# Side-chain changes in a nanobody against 4a-hydroxytetrahydrobiopterin dehydratase

The target was 4a-hydroxytetrahydrobiopterin dehydratase from Synechococcales.

Target sequence: MEQPWTKRQRPDRLERRIEFADYESTRLFLERLNELSEQHQRYPDISFGRTYVNLTLRAEPDDNPLGDAEFSFATAVDALGN

Starting nanobody, numbered sequentially along the chain: EVQLVESGGGVVQPGRSLRLSCAASGFSVSNNGVHWVRQAPGKGLEWIGYIAGEGMTLYNPSLKSLVTISRDDSTNTLYLQMNSLRAEDTAIYYCAKSSSSTFGLGNLGYLDYWGKGTLVTVSS

Modelled complex:
């Protein structure tokens, strides 16, 4: 099982790469992620292609340490990836 | 120099369709993603959707049944097709681009380049 999130510093952030079997699976995940972001009012930075998504989740404001809000959102994102 | 120029707005009757254009220069639409965003009178910005450089389209869930984003790589132009227009679709429509390959869906603060917008008024 691949590691879902990696904690980084300078700045403090969570990073995750998700690979998908095909284009439609990638597109569907991104649509579900957008819905989740609207619900939580929290928006990761996203880099993606046809079969992958790279996510970066930072504290708000950027200078703050990661806290419960970031980890809770990361857990909710994990639930999208069936 | 990155430029985005929207066109095709105007006054339309409810129930009609309209196609907006976004002429891009200073970058290739086949290598760079472009967003469509709108702002209704007295409202905040609303993200409509996105087309990635490789062609993936993503839409605001509340609008996905009403709009289609496409592009013509040979003219470096993007399109927003809107169907079954209603009064609440009255807005200034923008195309916009980030300088970064990283962005947040639904978060518009990362968009660095904006056109001036084209006004669509849906009125009976």
């Amino acid at each position: 099982m691949e590691q879902p999130w990696t904690k980084r510093q300078r700045p403090d952030r969570l990073e995750r790469r998700i690979e998908f079997a095909d284009y439609e699976s990638t597109r569907l995940f991104l649509e579900r992620l957008n819905e989740l972001s609207e619900q939580h009012q929290r928006y990761p930075d996203i880099s993606f292609g046809r079969t992958y998504v790279n996510l970066t989740l930072r504290a708000e404001p950027d200078d703050n340490p990661l806290g419960d809000a970031e980890f809770s959102f990361a857990t909710a994102v994990d639930a999208l990836g069936n | 120099e990155v430029q985005l120029v929207e066109s095709g707005g105007g006054v339309v009757q409810p129930g009609r369709s309209l196609r907006l254009s976004c002429a891009a220069s200073g970058f290739s639409v086949s290598n760079n993603g472009v967003h469509w965003v709108r702002q209704a009178p007295g409202k905040g910005l609303e993200w409509i959707g996105y087309i990635a450089g490789e062609g993936m389209t993503l839409y605001n869930p509340s609008l996905k049944s009403l709009v289609t984003i496409s592009r013509d790589d040979s003219t470096n132009t993007l399109y927003l097709q809107m169907n079954s227009l209603r009064a609440e679709d009255t807005a200034i429509y923008y195309c916009a681009k980030s300088s970064s390959s990283t962005f947040g869906l639904g978060n518009l603060g990362y968009l660095d380049y904006w056109g001036k917008g084209t006004l669509v008024t849906v009125s009976s």

All structures and outcomes here were computed rather than measured, so read every effect on binding as a prediction.

## Candidate 1: L58Y

L58Y, in the binder's CDR2 loop, was inferior by the score to the starting design, which remained the incumbent. The change replaced a branched aliphatic side chain with a larger aromatic ring bearing a hydroxyl. Neither design could be placed reliably on the target, so no contact explained the decline.

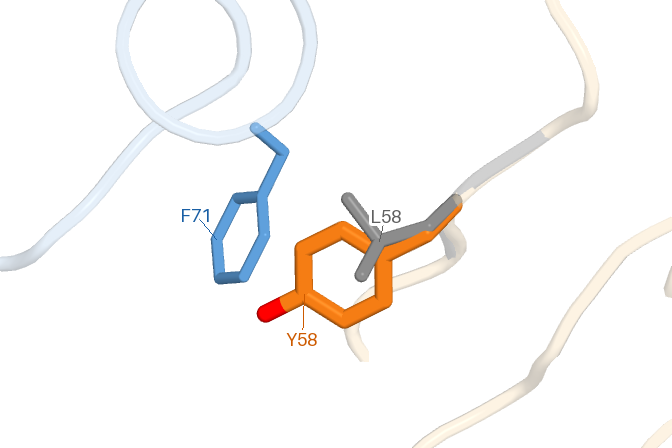
L58Y near target Phe71, with the old binder laid onto the new pose, the old side chain in gray, the new one in orange and the target in blue. These views use one predicted model apiece and draw its polar contacts as dashes; the discussion ignores those that don't recur across predictions.

## Candidate 2: F103Y

F103Y, in CDR3, was about level with the incumbent by the score and was not kept. Tyrosine preserved the ring of phenylalanine and added only a hydroxyl. Such a conservative change might well matter little, although the binding geometry was uncertain with either residue.

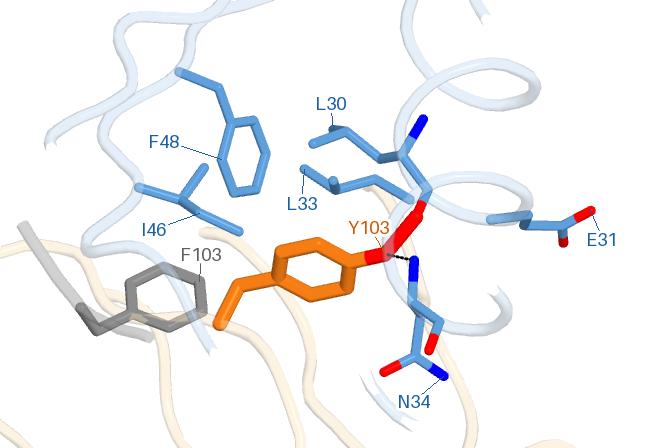
F103Y with target Leu30, Glu31, Leu33, Asn34, Ile46 and Phe48, the old binder overlaid on the new pose.

## Candidate 3: L105H

By the score, the CDR3 change L105H was inferior, and Leu105 stayed in the binder. Histidine put a polar ring where a hydrocarbon chain had been. The position may have preferred a hydrophobic residue, but neither model was dependable enough to show why.

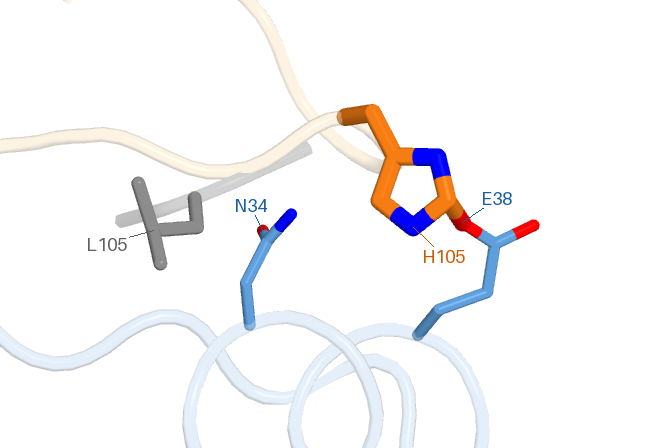
L105H beside target Asn34 and Glu38, with the old binder superimposed on the new pose.

## Candidate 4: Y50R

Y50R in CDR2 gave a candidate inferior by the score, and it was dropped. A flat aromatic side chain had become long, flexible and positively charged. Without a trustworthy pose for either design, the loss of the ring could not be separated from the arrival of the charge.

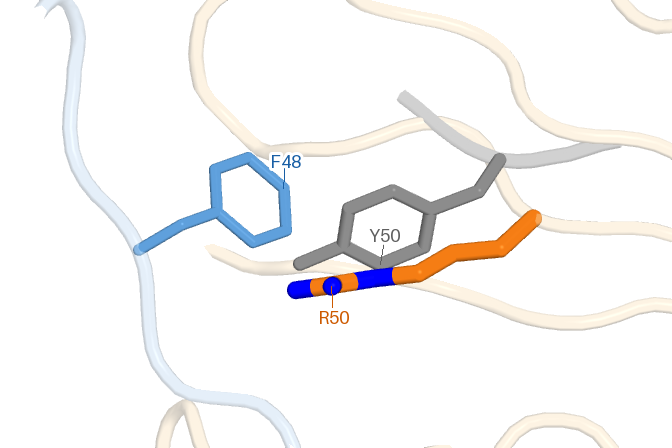
Y50R shown with target Phe48.

## Candidate 5: M56D

M56D, also in CDR2, proved inferior by the score and was set aside. Methionine can mould itself to a nonpolar surface, whereas aspartate is short, charged and costly to remove from water. That was a possible explanation only, since the binder's placement was unresolved before and after.

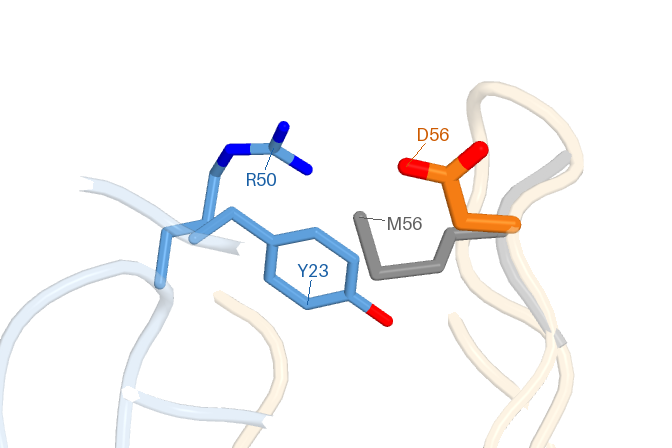
M56D with target Tyr23 and Arg50, the old binder laid over the new pose.

## Candidate 6: Y50F

The score hardly distinguished Y50F from the incumbent, so the binder retained Tyr50. Unlike the starting design, this candidate had a credible pose, in which its Phe50 rested against target Phe48. Taken with the arginine result, this suggested that the ring at this CDR2 position mattered more than the hydroxyl.

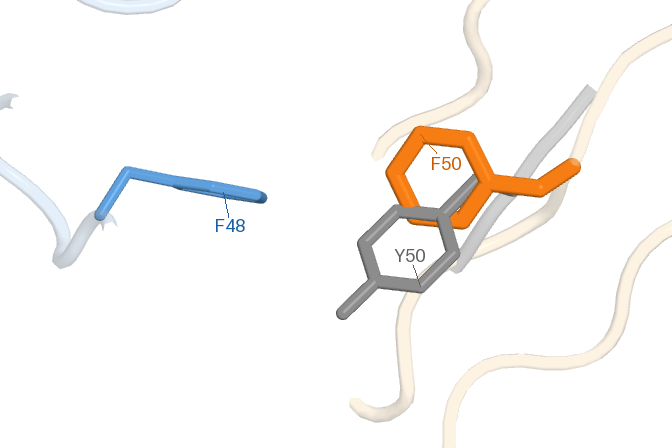
Y50F shown with target Phe48.

## Candidate 7: G104W and N107W

Together, G104W and N107W were inferior by the score, and neither was kept. Two bulky indole rings entered CDR3, one replacing a flexible glycine. They may have crowded or reshaped the loop, but there were no reliable contacts to confirm this, and neither change could be blamed individually.

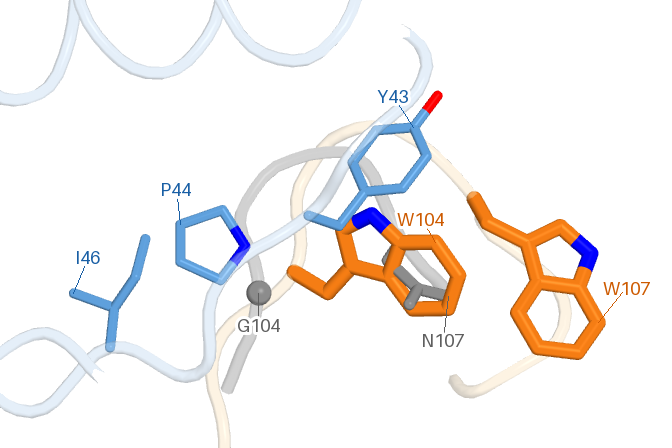
G104W and N107W with target Tyr43, Pro44 and Ile46.

## Candidate 8: G106F and N107I

The candidate carrying G106F and N107I was inferior by the score and left the incumbent in place. Both changes made this stretch of CDR3 more hydrophobic. Added nonpolar surface generally helps only when it meets a complementary patch, and the uncertain poses could not show whether it did.

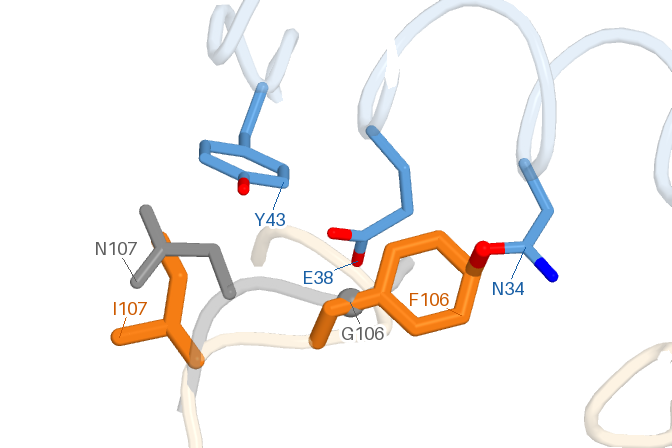
G106F and N107I with target Asn34, Glu38 and Tyr43.

## Candidate 9: F103M and G106E

Pairing F103M with G106E produced a design inferior by the score, which was discarded. CDR3 lost an aromatic ring at one position and gained a negative charge at another. Either could have been responsible, and neither the old complex nor the new one was well enough defined to decide.

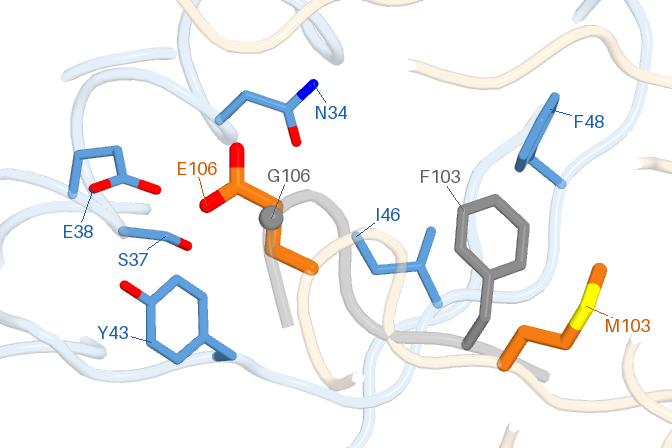
F103M and G106E among target Asn34, Ser37, Glu38, Tyr43, Ile46 and Phe48.

## Candidate 10: L58K

L58K was inferior by the score, so the starting design remained the incumbent. Lysine and tyrosine had now both fared worse than leucine at this CDR2 position. That hinted at a preference for a compact, nonpolar side chain, though no dependable pose supported the inference.

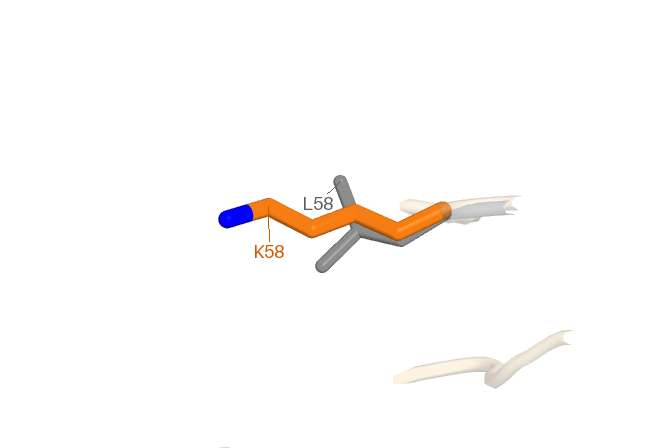
L58K with the old binder overlaid on the new pose and no target residue near enough to draw.

## Candidate 11: E54F

E54F, in CDR2, was far superior by the score and became the incumbent. With Glu54, the binder had no well-defined position on the target. In the new complex, its Phe54 lay against target Tyr23, Phe48, Gly49 and Arg50, where a helix, a strand and a loop came together.

The chemistry offered a likely reason. Tyrosine and phenylalanine provide aromatic surfaces, glycine lets a neighbour approach the backbone, and arginine can lie against a ring. A phenyl group could use all of these, whereas glutamate would pay a penalty for burying its charge among them.

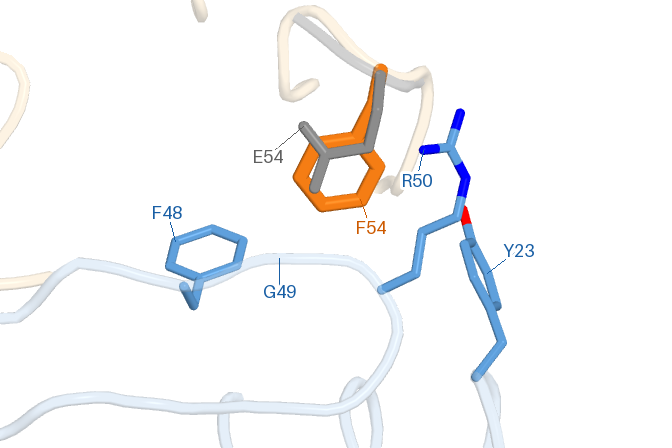
E54F with target Tyr23, Phe48, Gly49 and Arg50.

## Candidate 12: Y50G and F54L

Against the new incumbent, Y50G with F54L was far inferior by the score, and both changes were rejected. Binder Tyr50 had contacted target Phe48, while binder Phe54 had covered target Tyr23, Phe48, Gly49 and Arg50. With both CDR2 rings gone, the binder could no longer be placed with confidence. Glycine offered no side chain and leucine no flat face, so lost packing was a plausible cause, but each change's share was unknown.

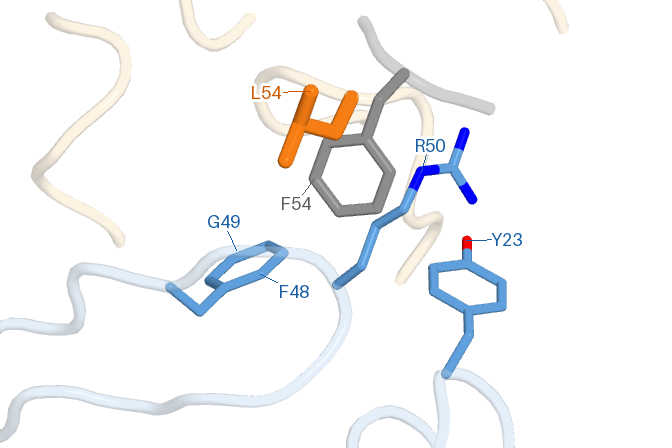
F54L with target Tyr23, Phe48, Gly49 and Arg50.

## Candidate 13: L105F

L105F roughly tied with the incumbent by the score and was not carried forward. In CDR3, Leu105 had contacted target Leu30, Asn34 and Ile46, with a backbone hydrogen bond to Asn34. Phe105 instead lay against target Asn34 and Tyr43, without that bond.

Elsewhere, binder Pro61 met target Asn34 and binder Phe103 met target Ile46, while binder Trp47 and Asn107 lost their respective contacts with target Asn34 and Tyr43. The larger ring seemed to redistribute the packing without improving it.

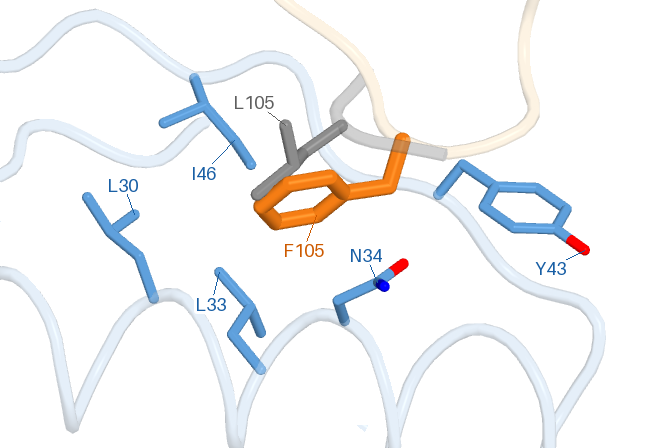
L105F among target Leu30, Leu33, Asn34, Tyr43 and Ile46.

## Candidate 14: G104N

With G104N in CDR3, the candidate was superior by the score and took over as incumbent, retaining E54F. Binder Gly104 had only grazed target Tyr43, Pro44 and Asp45. Asn104 packed against Tyr43 and formed hydrogen bonds to that residue's backbone and to Asp45. A small amide can both donate and accept hydrogen bonds, which probably suited the polar groups where this target loop ran into a strand.

The interface also shifted elsewhere. Binder Pro61 replaced Trp47 against target Asn34, and binder Leu105 lost its contact with target Ile46. Binder Lys64 was no longer close to the similarly charged target Arg27, so reduced repulsion may have contributed.

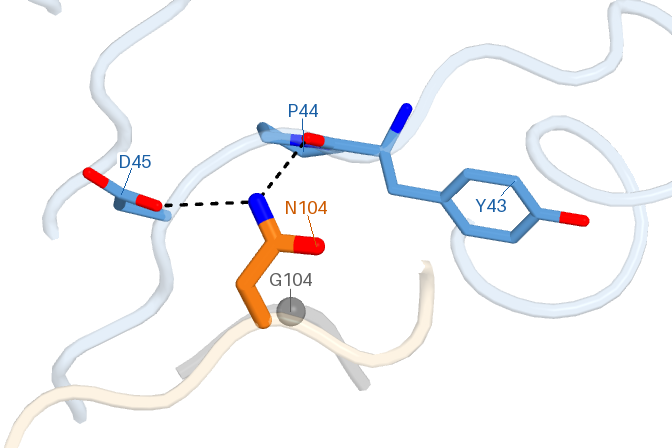
G104N with target Tyr43, Pro44 and Asp45.

## Candidate 15: S101G and L105M

The CDR3 pair S101G and L105M was superior by the score, and both changes passed into the new incumbent. Binder position 101 only brushed target Ile46 and Ser47, whether it held serine or glycine. Binder Leu105 had by now made just glancing contact with target Asn34 and Tyr43, whereas Met105 packed against both and reached target Glu38.

In addition, binder Asn104 gained a hydrogen bond to the backbone of target Pro44. Binder Tyr110 gained packing and a hydrogen bond with target Asp45, as binder Thr102 lost its contact there. Unbranched methionine may have fitted better between the target's helix and loop, or glycine may have let CDR3 settle differently. Neither change was tested alone, so the credit belonged to the pair.

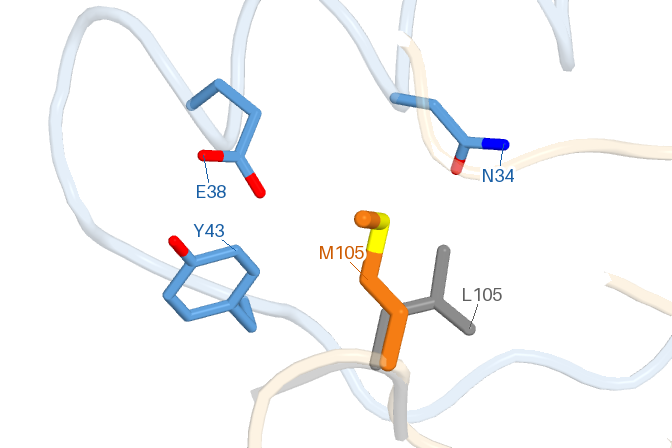
L105M with target Asn34, Glu38 and Tyr43.

## Candidate 16: G55Y and L58W

Combining G55Y and L58W in CDR2 was inferior by the score, and the incumbent stood. Binder Tyr55, like the glycine before it, scarcely reached target Tyr23. Binder Leu58 had contacted target Leu30 and Phe48. Trp58 kept those partners, added target Asn34 and Ile46, and formed a hydrogen bond to the backbone of Leu30.

These local gains came with losses. Binder Ala52 left target Phe48, binder Met56 lost its backbone hydrogen bond to target Tyr23, and binder Lys64 lost its salt bridge with target Glu35. The added bulk may have displaced interactions worth more than those it created, though the two changes could not be judged separately.

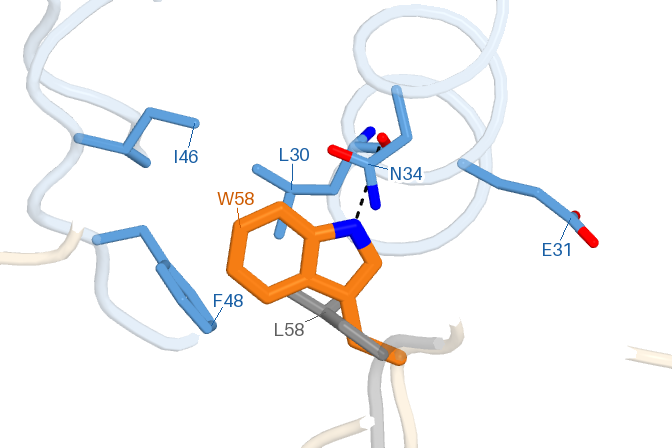
L58W among target Leu30, Glu31, Asn34, Ile46 and Phe48.

## Candidate 17: A52Y

By the score, A52Y was far inferior, and the binder kept Ala52. Both alanine and tyrosine at this CDR2 position touched target Phe48. With tyrosine present, however, binder Phe54 lost its own contact with Phe48, and binder Met56 lost contact with target Thr26. A methyl group apparently suited the available space, while a large ring disturbed its neighbours without gaining a new partner.

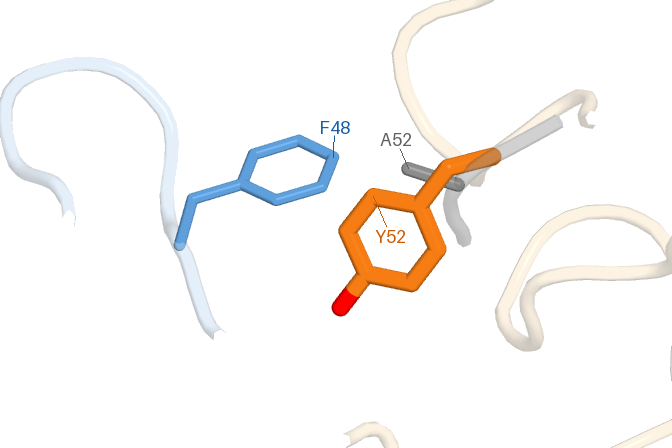
A52Y shown with target Phe48.

## Candidate 18: F54E

F54E, which restored the starting residue in CDR2, was far inferior by the score and was not adopted. Binder Phe54 had contacted target Tyr23, Phe48, Gly49 and Arg50, but Glu54 retained only the packing against Arg50. Despite their opposite charges, no salt bridge appeared. The result supported the inference that aromatic packing here remained important even after the changes in CDR3.

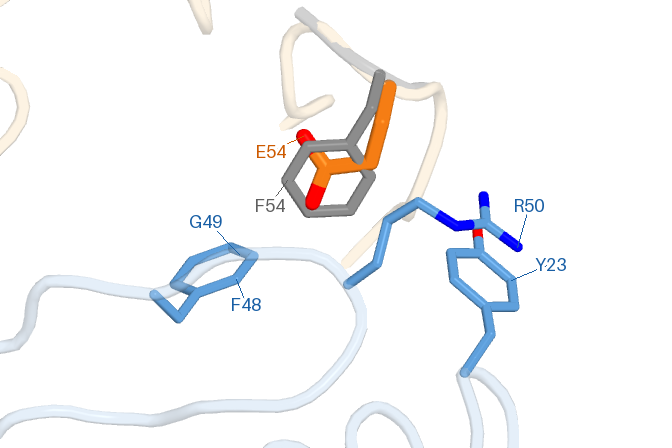
F54E with target Tyr23, Phe48, Gly49 and Arg50.

## Candidate 19: G106Y

G106Y left the score essentially unchanged, and the incumbent was retained. In CDR3, Gly106 had only skimmed target Tyr43, whereas Tyr106 packed against it. There was evidently room for a ring, but the extra contact brought no clear predicted benefit, and the contacts alone did not explain why.

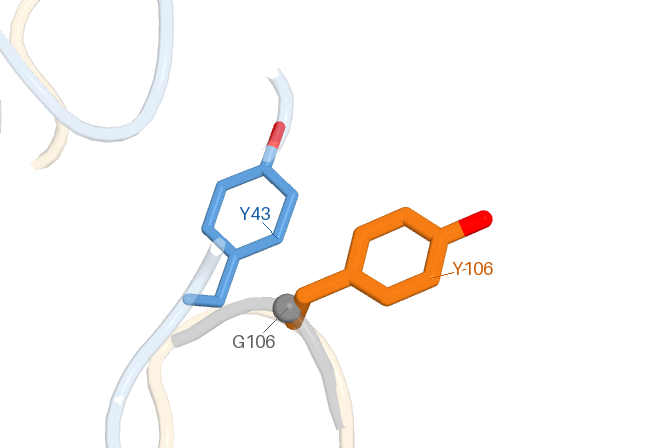
G106Y shown with target Tyr43.

## The resulting design

The best design overall was candidate 15, carrying E54F, S101G, G104N and L105M. It was far superior to the starting design by the score, and its interface was predicted with confidence.

Final sequence: EVQLVESGGGVVQPGRSLRLSCAASGFSVSNNGVHWVRQAPGKGLEWIGYIAGFGMTLYNPSLKSLVTISRDDSTNTLYLQMNSLRAEDTAIYYCAKSSSGTFNMGNLGYLDYWGKGTLVTVSS

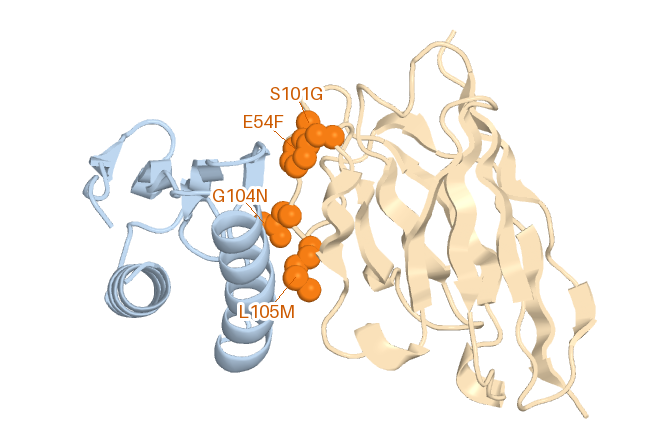
The whole final complex, with the target in pale blue, the binder in pale orange and the side chains that differ from the start as orange spheres.

## What this target wants from a binder

The predictions favored a hydrophobic cluster around target Phe48, formed by binder Tyr50, Ala52, Phe54, Met56, Leu58 and Phe103. The clearest preference was for phenylalanine over glutamate at binder position 54, where the ring also met target Tyr23, Gly49 and Arg50. Around it, the favored binder had an aromatic ring at 50, a small residue at 52 and leucine at 58. Its methionine at 56 lay against target Tyr23, Thr26 and Arg27.

In CDR3, the models favored a mixture of packing and hydrogen bonds. Binder Phe103 paired backbone to backbone with target Ile46, and tyrosine had been tolerated at that position in the starting design. Asparagine at binder position 104 engaged target Asp45 and the backbone of Tyr43 and Pro44, while binder Tyr110 also bonded to Asp45. Binder Met105, favored together with Gly101, spanned target Asn34, Glu38 and Tyr43. The binder's framework took part as well, with Pro61 against target Asn34, Glu35 and Glu38, and Lys64 forming salt bridges with target Glu31 and Glu35, although neither position was varied.

The predictions argued against the charged residues tried at binder positions 50, 54, 56 and 58, histidine at 105, a large ring at 52 or 58, and the paired bulky changes tried in CDR3. Several of those comparisons rested on uncertain poses or combined changes. Overall, the models favored side chains that added complementary contacts while leaving the cluster around target Phe48 intact.